The target is a carrier domain-containing protein from Streptomyces.

Target sequence: MSDQLTPGHALLLEFVDLPELLDGIGRDDDLTTAGLNSGDLIRLALAIEEQTGNPLDDDELTALHTVAGIDQVLTARSADVSEAA

Starting antibody Fv, with heavy and light chains each numbered sequentially: VH: EVQLVESGGGLVQPGGSLRLSCAASGFTFSDYSMNWVRQAPGKGLEWVGEIFVLFLPGTTHYAESVKGRFTISRDDSKNSLYLQMNSLKTEDTAVYYCARDDFTLSGGRTRLFGLDPWGQGTTVTVSS VL: DIVMTQTPLSLSVTPGQPASISCKSSQSLEYRKRYQFLNWVLQKPGQSPQRLIYEASNRASGVPDRFSGSGSGTDFTLKISRVEAEDVGVYYCMQGYSSPTFGQGTKLEIK

A model of the two together, with the target as the first chain:
């Protein structure tokens, strides 16, 4: 797993202006210290909502400040989408 | 009714300090990111900074022209937003508005509603 | 910073005639071909700014249907189909894609 991007990391790469901001970022590192602005976070939230069709709740929005939190949200929503299909 | 009221403006000399307040009512203040926007006499609107709630509540961002001199804070228990302005310059002379980032979490929502409402503004004059 | 350029900076319109304002951004405000991080704001004489259009084309509550927004990417337009006296003021485009920035403003006057 050390060389493979997680779903959350891959998602962040879609909209970060400077991909090198994500170089060496750990799963639990605070994304705000990596230089992401409020627009980046809004776009991330929209991407997740679009992917699954459901709005994020407050706990999910708070989780988005780390790659691990993003992965957790995506994993939970992947299970829901599979079940509904 | 959703309302924002700024206060604390006044006359100050260059190099001085001033603290602006913005009192919010009619909505759950703690749920919203807040912004300061200013307008120099006879000029257009200039974004000053924001205090954000979607990531780590209380994270702030600033325009380059004020970074290191201005500090945005909030007190959710008082429904209040603040702008601490230090090392003031004559080019900081403006009407200062607070504005709510109109964002909802309801189903079918859009996160792109812009700034609404705006306060009435408070005037800061930096002059010798 | 994303630079927002408005044209014209001033226009005079006979009541009942249409008006059109252009806003160009220095980079795309489009996300995933679905979201446009572009808003329009009106400041009437002696008043605070007020929201007019969000997400490029959606009218804010209470905004008359003679106002319409369009465009995507880097090129956006605000149109007023029939200008009325109450429409006088300065119109700003604003981007929310990153740290917000505004256009220079377009002053609308009645002639």
């Amino acid at each position: 797993m050390s060389d493979q991007l997680t779903p959350g990391h891959a998602l962040l790469l879609e909209f970060v202006d400077l991909p090198e901001l994500l170089d060496g970022i750990g799963r639990d590192d605070d994304l705000t210290t990596a230089g992401l602005n409020s627009g980046d976070l809004i776009r991330l939230a929209l991407a997740i909502e679009e992917q699954t069709g459901n709005p994020l709740d407050d706990d999910e929005l708070t989780a988005l400040h780390t790659v691990a939190g993003i992965d957790q949200v995506l994993t939970a929503r992947s299970a829901d989408v599979s079940e509904a299909a | 009714e959703v309302q924002l009221v700024e206060s604390g403006g006044g006359l100050v000399q260059p190099g001085g300090s001033l603290r602006l307040s913005c009192a919010a009512s009619g909505f759950t203040f703690s749920d919203y990111s807040m912004n300061w926007v200013r307008q120099a006499p006879g000029k257009g609107l200039e974004w000053v900074g924001e205090i954000f709630v979607l990531f780590l509540p209380g994270t702030t961002h600033y325009a380059e022209s004020v970074k290191g001199r201005f500090t945005i804070s909030r007190d959710d228990s008082k429904n209040s937003l603040y702008l601490q302005m230090n090392s003031l310059k004559t080019e900081d002379t403006a009407v200062y508005y607070c504005a709510r980032d109109d964002f909802t979490l309801s189903g079918g929502r859009t996160r792109l509603f812009g700034l609404d409402p705006w306060g009435q503004g408070t005037t800061v004059t930096v002059s010798s | 910073d994303i630079v927002m350029t408005q044209t014209p900076l001033s226009l005079s319109v006979t009541p009942g005639q249409p008006a059109s304002i252009s806003c160009k951004s220095s980079q795309s405000l489009e996300y995933r071909k679905r979201y446009q991080f572009l808003n329009w704001v009106l400041q009437k004489p002696g008043q605070s700014p007020q929201r007019l259009i969000y997400e490029a084309s959606n009218r804010a509550s209470g905004v008359p249907d003679r106002f319409s927004g369009s465009g995507s990417g880097t090129d956006f337009t605000l149109k007023i189909s029939r200008v009325e006296a109450e429409d006088v003021g300065v119109y700003y485009c604003m981007q929310g894609y990153s740290s917000p920035t505004f256009g220079q403003g377009t002053k609308l006057e009645i002639k």

All the structures and outcomes described here are computed predictions, and none has been measured in an experiment.

The first step makes two swaps: proline in place of heavy Phe55, which rests against the target's Leu41, Leu64 and His65, and threonine in place of light Tyr97, which lies against target Arg43 and hydrogen bonds to it through the backbone. The result is expected to be a weaker binder, so the starting design remains the template, the best design so far and the basis for the next step. The variant cannot be placed reliably on the target, leaving no way to say which swap does the harm.

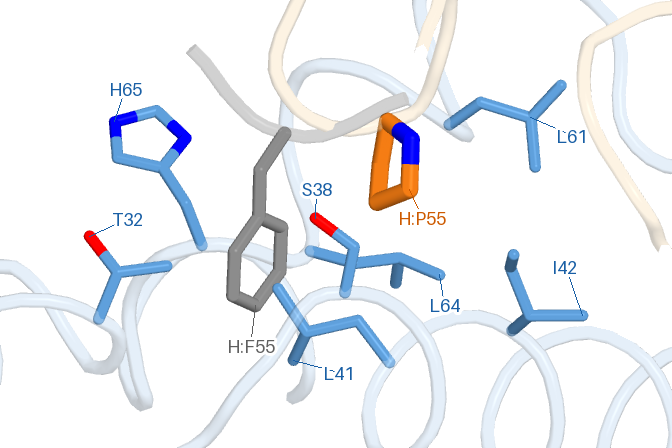
Proline in place of heavy Phe55 near target Leu41, Leu64 and His65, with the old side chain gray, the new one orange and target residues blue. These views use one predicted model apiece and draw its polar contacts as dashes; only those that persist from model to model count as bonds in the text.

Next comes threonine in place of heavy Arg109, a CDR-H3 residue that only grazes target Glu49. Predicted binding is about the same, and the template stays. The threonine makes no lasting contact, which suggests that the arginine gains little from being near an opposite charge.

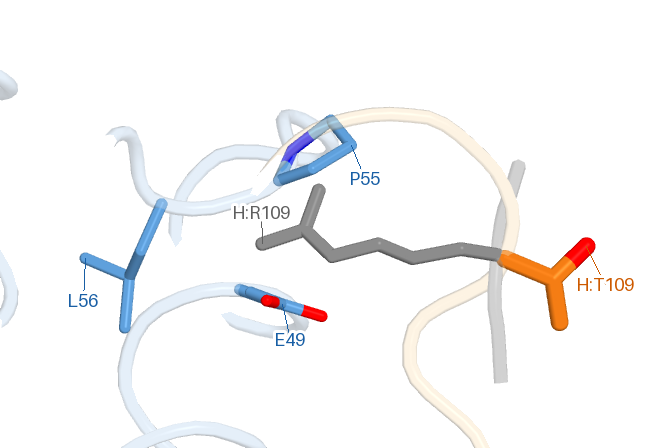
Threonine in place of heavy Arg109, with target Glu49, Pro55 and Leu56.

Step three puts lysine in place of light Arg34 and serine in place of light Phe37, both in CDR-L1. The arginine forms a salt bridge with target Glu50, while the phenylalanine covers target Ile42 and Arg43. A weaker binder is expected, and both swaps are dropped. No dependable structure of the complex emerges. Trading a large ring for a small polar group is the more drastic change, but its effect cannot be separated from the lysine's.

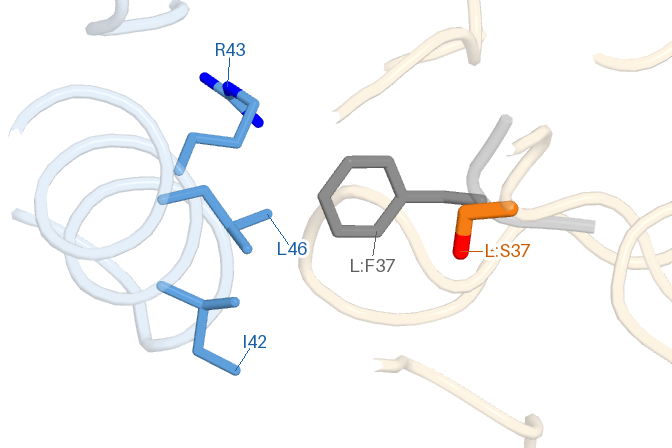
Serine in place of light Phe37, with target Ile42, Arg43 and Leu46.

Heavy Arg111 leans on target Leu46 and forms a salt bridge with target Glu49. With glycine in its place, the design is expected to bind about as well as before, and the template is unchanged. Both contacts vanish, and heavy Asp31 ends up near the like charge of target Asp58. The contacts do not explain why this costs so little, but the salt bridge appears dispensable.

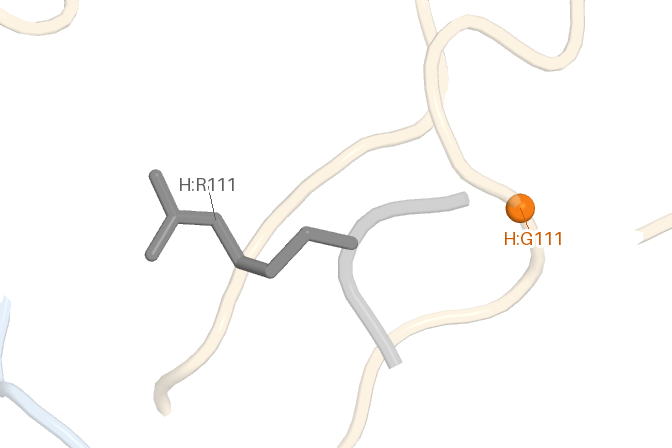
Glycine in place of heavy Arg111, with the old binder overlaid on the new pose and no target residue close enough to draw.

The fifth step tries arginine in place of light Tyr35, whose ring sits against target Leu46. Expected binding holds level, so the tyrosine stays. The arginine only brushes Leu46, heavy Phe52 loses target Leu41, and light Phe37 loses target Ile42. Meanwhile, light Tyr31 gains hydrogen bonds to target Glu50 and the backbone of target Ala47, which may offset the lost packing.

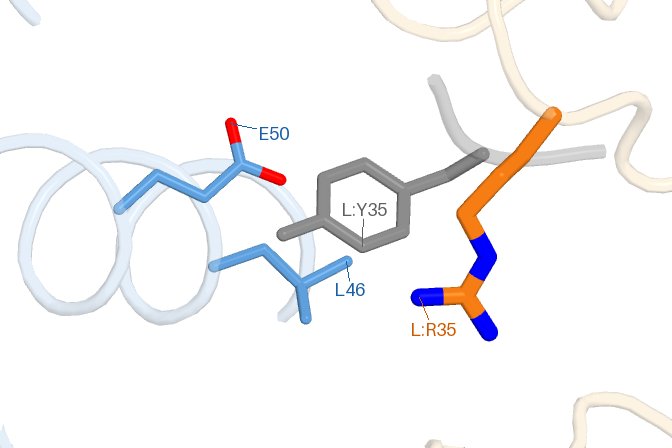
Arginine in place of light Tyr35, beside target Leu46 and Glu50.

Light Arg32 makes salt bridges to the target's Glu14 and Glu50 and touches its Ala47. Histidine in its place is expected to give a comparable binder, and is not carried forward. The histidine settles against target Leu46 and Glu50, hydrogen bonding to the latter, and the heavy chain picks up contacts with target Asn37, Ser38 and Ile42. These gains plausibly make up for the missing charge pairs.

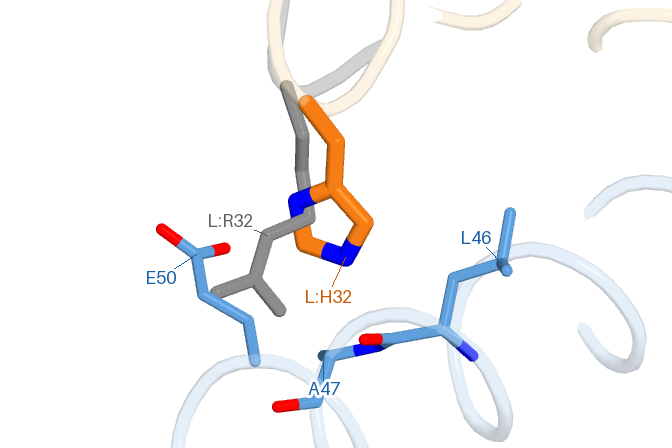
Histidine in place of light Arg32 near target Leu46, Ala47 and Glu50, with the old binder overlaid on the new pose.

Step seven puts glutamine in place of heavy Phe55, the CDR-H2 ring that meets target Leu41, Leu64 and His65. The variant is expected to be neither a stronger nor a weaker binder, and the template stands. Glutamine makes only a glancing contact with target Thr62, while heavy Thr59 gains a hydrogen bond to target Thr32. Well packed as it looks, the ring does not seem essential.

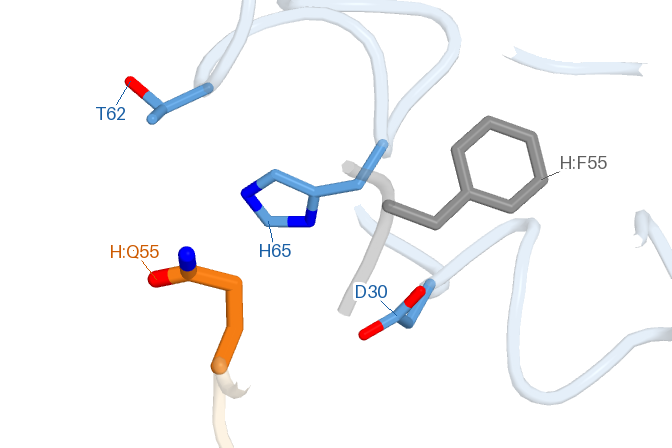
Glutamine in place of heavy Phe55 near target Asp30, Thr62 and His65, with the old binder superimposed on the new pose.

The next swap is phenylalanine in place of light Tyr31. The tyrosine nestles among target Phe15, Arg43 and Leu46 and hydrogen bonds to the backbone of Arg43. This design is expected to be a stronger binder, and it becomes the template. Phenylalanine gives up the hydrogen bond, keeps the same neighbors and adds target Ala47. A hydroxyl must shed water to enter an interface, and in this largely nonpolar spot its hydrogen bond may not repay that cost.

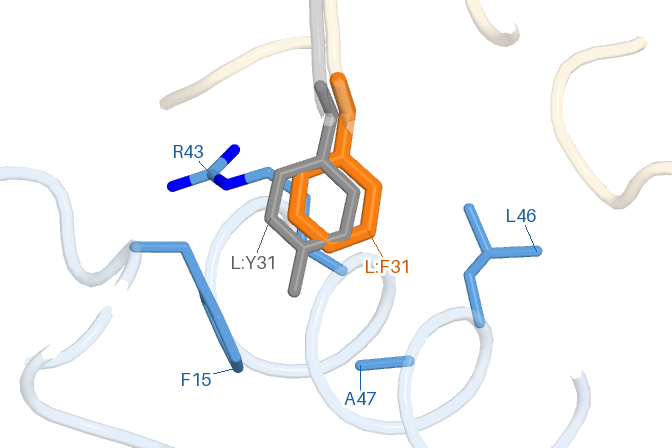
Phenylalanine in place of light Tyr31, among target Phe15, Arg43, Leu46 and Ala47.

In the new template, heavy Arg111 only skims target Ile42. Lysine in its place leaves predicted binding essentially unchanged and is not kept. The lysine finds no steady partner, and light Phe31 slips away from target Ala47. As with glycine earlier, the implication is that little depends on this side chain.

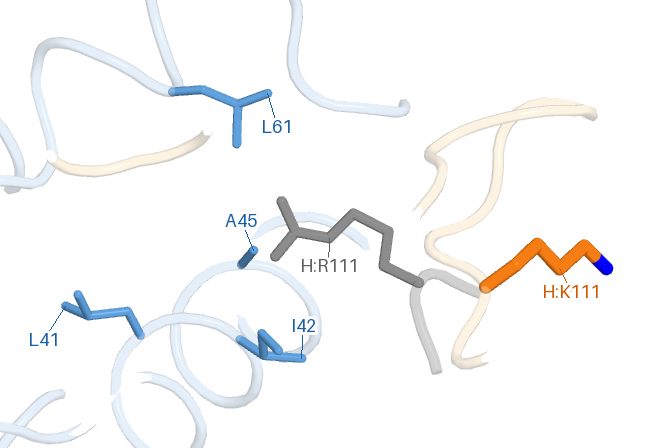
Lysine in place of heavy Arg111, with target Leu41, Ile42, Ala45 and Leu61.

Step ten puts isoleucine in place of light Phe31, which contacts target Phe15, Arg43, Leu46 and Ala47. The expectation is a weaker binder, so phenylalanine stays. Isoleucine holds on to Arg43 alone, although light Arg32 now reaches target Phe15. Being hydrophobic is apparently not enough here: a shorter, branched side chain probably cannot span the surface that a flat ring covers.

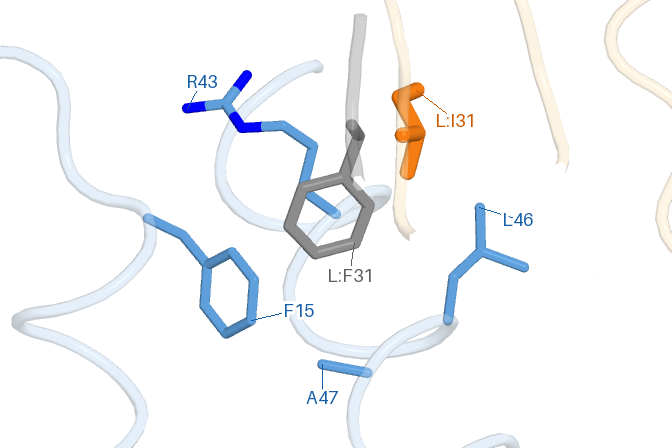
Isoleucine in place of light Phe31, with target Phe15, Arg43, Leu46 and Ala47.

Two aromatic swaps follow together: tyrosine in place of heavy Phe55, which now touches target Leu41, Ile42, Leu61 and Leu64, and tryptophan in place of light Phe31, on its patch around target Phe15 and Leu46. The pair is expected to make a weaker binder and is set aside. The tyrosine lies against target Thr32, Leu64 and His65. The tryptophan keeps the old ring's partners, but light Phe37 loses target Ile42 as heavy Leu112 gains it. The larger ring may disturb nearby packing, though this step alone cannot assign blame.

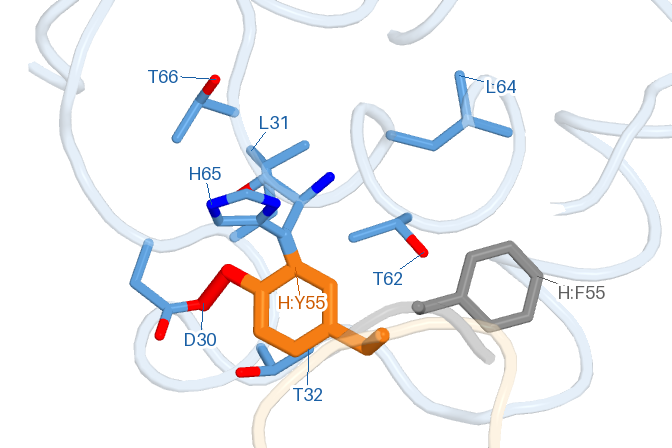
Tyrosine in place of heavy Phe55, near target Thr32, Leu64 and His65.

Step twelve tries leucine in place of light Tyr97, the CDR-L3 residue that both lies along target Arg43 and hydrogen bonds to it. This variant is expected to be a weaker binder, and the template keeps its tyrosine. The backbone hydrogen bond survives, but the packing goes, and light Phe37 also loses target Ile42 and Arg43. New contacts with target Asp58 and Glu50 evidently fall short of compensating. The ring likely both covers Arg43 and helps seat light Phe37.

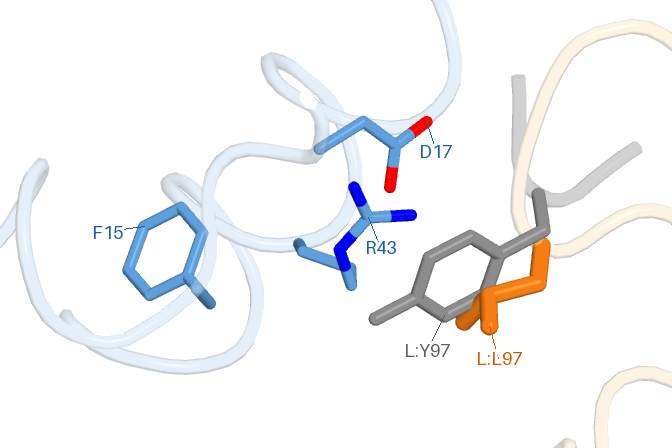
Leucine in place of light Tyr97, with target Phe15, Asp17 and Arg43.

Next door, light Ser98 is in faint contact with target Asp17, Asn37 and Arg43. Threonine in its place is expected to yield a binder of similar strength, so serine remains. The threonine rests against Asp17 and heavy Ser106 hydrogen bonds to target Asp58, while light Phe31 loses target Ala47. The gains and the loss may simply cancel.

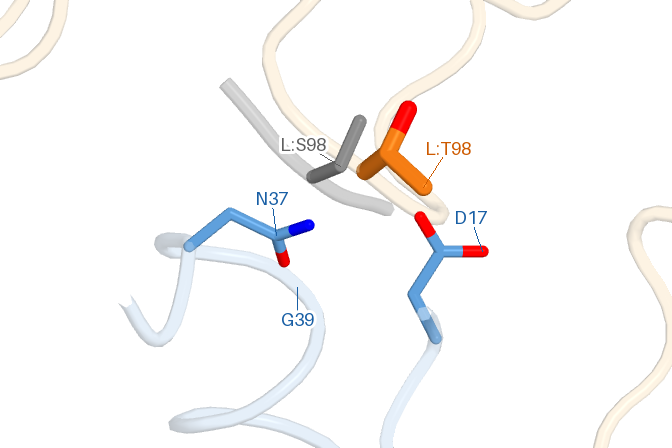
Threonine in place of light Ser98, with target Asp17, Asn37 and Gly39.

Step fourteen changes both chains, with leucine in place of heavy Phe103, which has no stable contact with the target, and leucine in place of light Ser99, which just reaches target Asn37. A stronger binder is expected, and both swaps enter the template. Heavy Leu103 now presses on target Ile42, and light Leu99 on Asn37. Heavy Phe52 also reaches Ile42, while hydrogen bonds link heavy Ser106 to target Asp58 and light Ser98 to target Asp17. Closer packing at underused positions is the likely reason, though neither leucine can be credited alone.

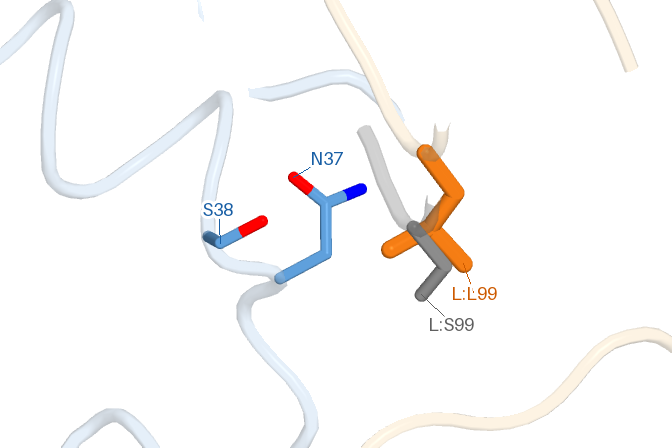
Leucine in place of light Ser99, beside target Asn37 and Ser38.

Tyrosine in place of heavy Phe55 now comes by itself, in a template where the phenylalanine touches target Leu41, Leu61, Leu64 and His65. Predicted binding hardly moves, and the swap is not adopted. The tyrosine retains Leu61 and His65. This tolerance echoes the glutamine result and hints that tryptophan is the costly swap in step eleven, although the templates differ.

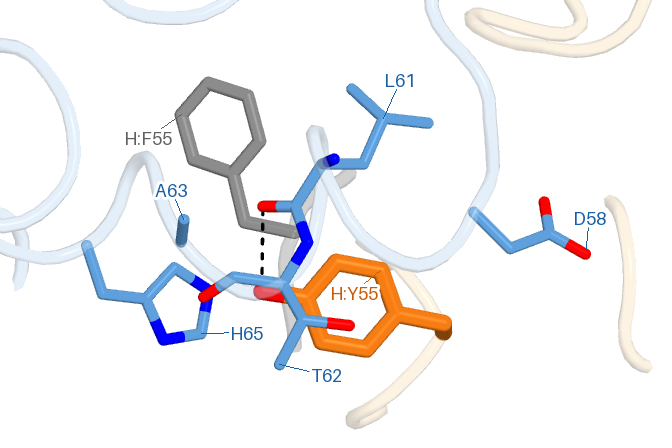
Tyrosine in place of heavy Phe55 near target Leu61, Thr62 and His65, with the old binder overlaid on the new pose.

Step sixteen puts tryptophan in place of light Tyr35, which still lies against target Leu46. The design is expected to be about as strong a binder as the template, which stays as it is. The bigger ring keeps Leu46 and extends to target Glu50. Since arginine also makes little difference here, this position seems undemanding.

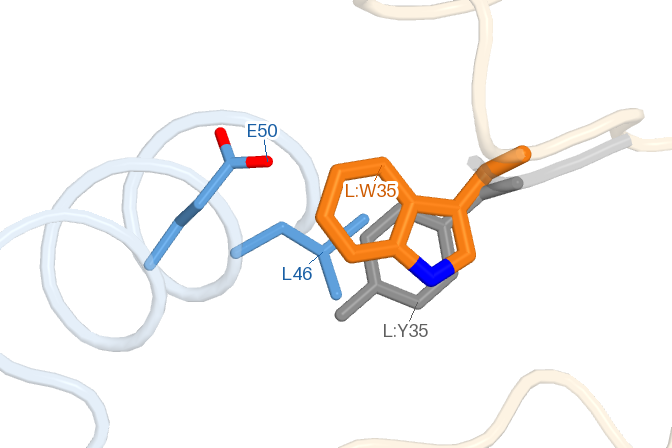
Tryptophan in place of light Tyr35, beside target Leu46 and Glu50.

Back in CDR-H3, the next swap is arginine in place of heavy Phe113, a residue with no persistent target contact. The variant is expected to be a stronger binder and takes over as the template. The arginine hydrogen bonds to target Ser38 and lies against target Ile42. Heavy Leu105 joins it on Ile42, while heavy Thr110 lets go of target Leu46 and Glu49. Arginine probably suits this spot because it offers a long hydrocarbon stem and a polar tip where a greasy residue sits close to a hydroxyl.

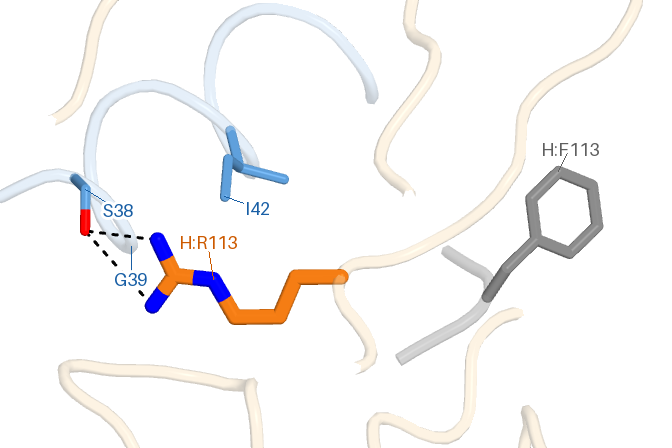
Arginine in place of heavy Phe113 near target Ser38, Gly39 and Ile42, with the old binder superimposed on the new pose.

Step eighteen combines lysine in place of heavy Arg113, the partner of target Ser38 and Ile42, with arginine in place of light Ser98, which hydrogen bonds to target Asp17 and Asn37. Together they are expected to give a weaker binder, and neither is kept. Light Arg98 forms a salt bridge with Asp17, but heavy Lys113 scarcely reaches Ser38 or Ile42. The antibody shifts, gaining contacts with target Ala45, Leu46 and Asp58 while heavy Phe52 and Leu105 both come off Ile42. That lost packing may outweigh the gains, and either swap could be responsible.

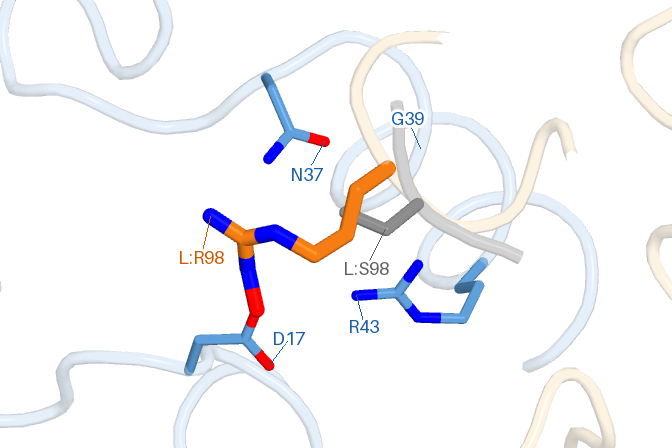
Arginine in place of light Ser98, with target Asp17, Asn37, Gly39 and Arg43.

The best design overall comes from step seventeen and is expected to be a far stronger binder than the start. It carries light Phe31, light Leu99, heavy Leu103 and heavy Arg113, and its interface is modelled with confidence.

Its sequence: VH: EVQLVESGGGLVQPGGSLRLSCAASGFTFSDYSMNWVRQAPGKGLEWVGEIFVLFLPGTTHYAESVKGRFTISRDDSKNSLYLQMNSLKTEDTAVYYCARDDLTLSGGRTRLRGLDPWGQGTTVTVSS VL: DIVMTQTPLSLSVTPGQPASISCKSSQSLEFRKRYQFLNWVLQKPGQSPQRLIYEASNRASGVPDRFSGSGSGTDFTLKISRVEAEDVGVYYCMQGYSLPTFGQGTKLEIK

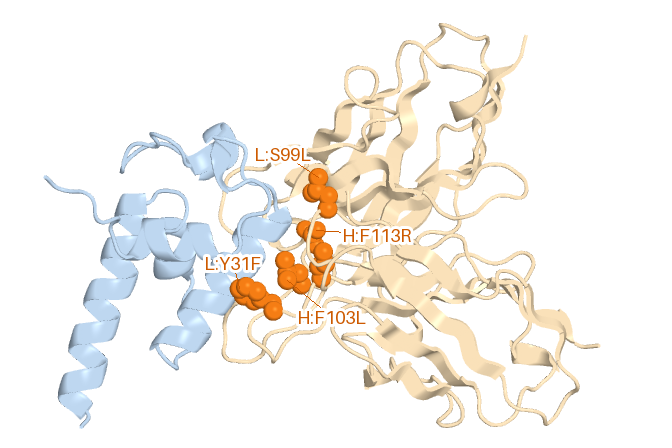
The whole final complex, with the target pale blue, the binder pale orange and the side chains that differ from the start as orange spheres.

The predictions favor a binder that covers the target's helical surface around Ile42, Arg43 and Leu46, along with nearby Phe15. On the light chain, that calls for aromatic rings: phenylalanine at position 31, tyrosine at 97 and, less certainly, phenylalanine at 37. On the heavy chain, Phe52, Leu103 and Leu105 gather around target Ile42, joined by an arginine at 113 that also hydrogen bonds to target Ser38. Beside them, light Ser98 offers a small polar group to target Asp17 and Asn37, and light Leu99, favored jointly with heavy Leu103, adds packing on Asn37.

The predictions argue against isoleucine, and probably tryptophan, at light 31, against leucine at light 97, and against pairing lysine at heavy 113 with arginine at light 98. Heavy 55, 109 and 111 and light 32 and 35 tolerate the single swaps tried, even those that remove salt bridges. Modelled binding to this target seems to depend more on well-fitted packing around its Ile42 and Arg43 than on matching its acidic residues with positive charges.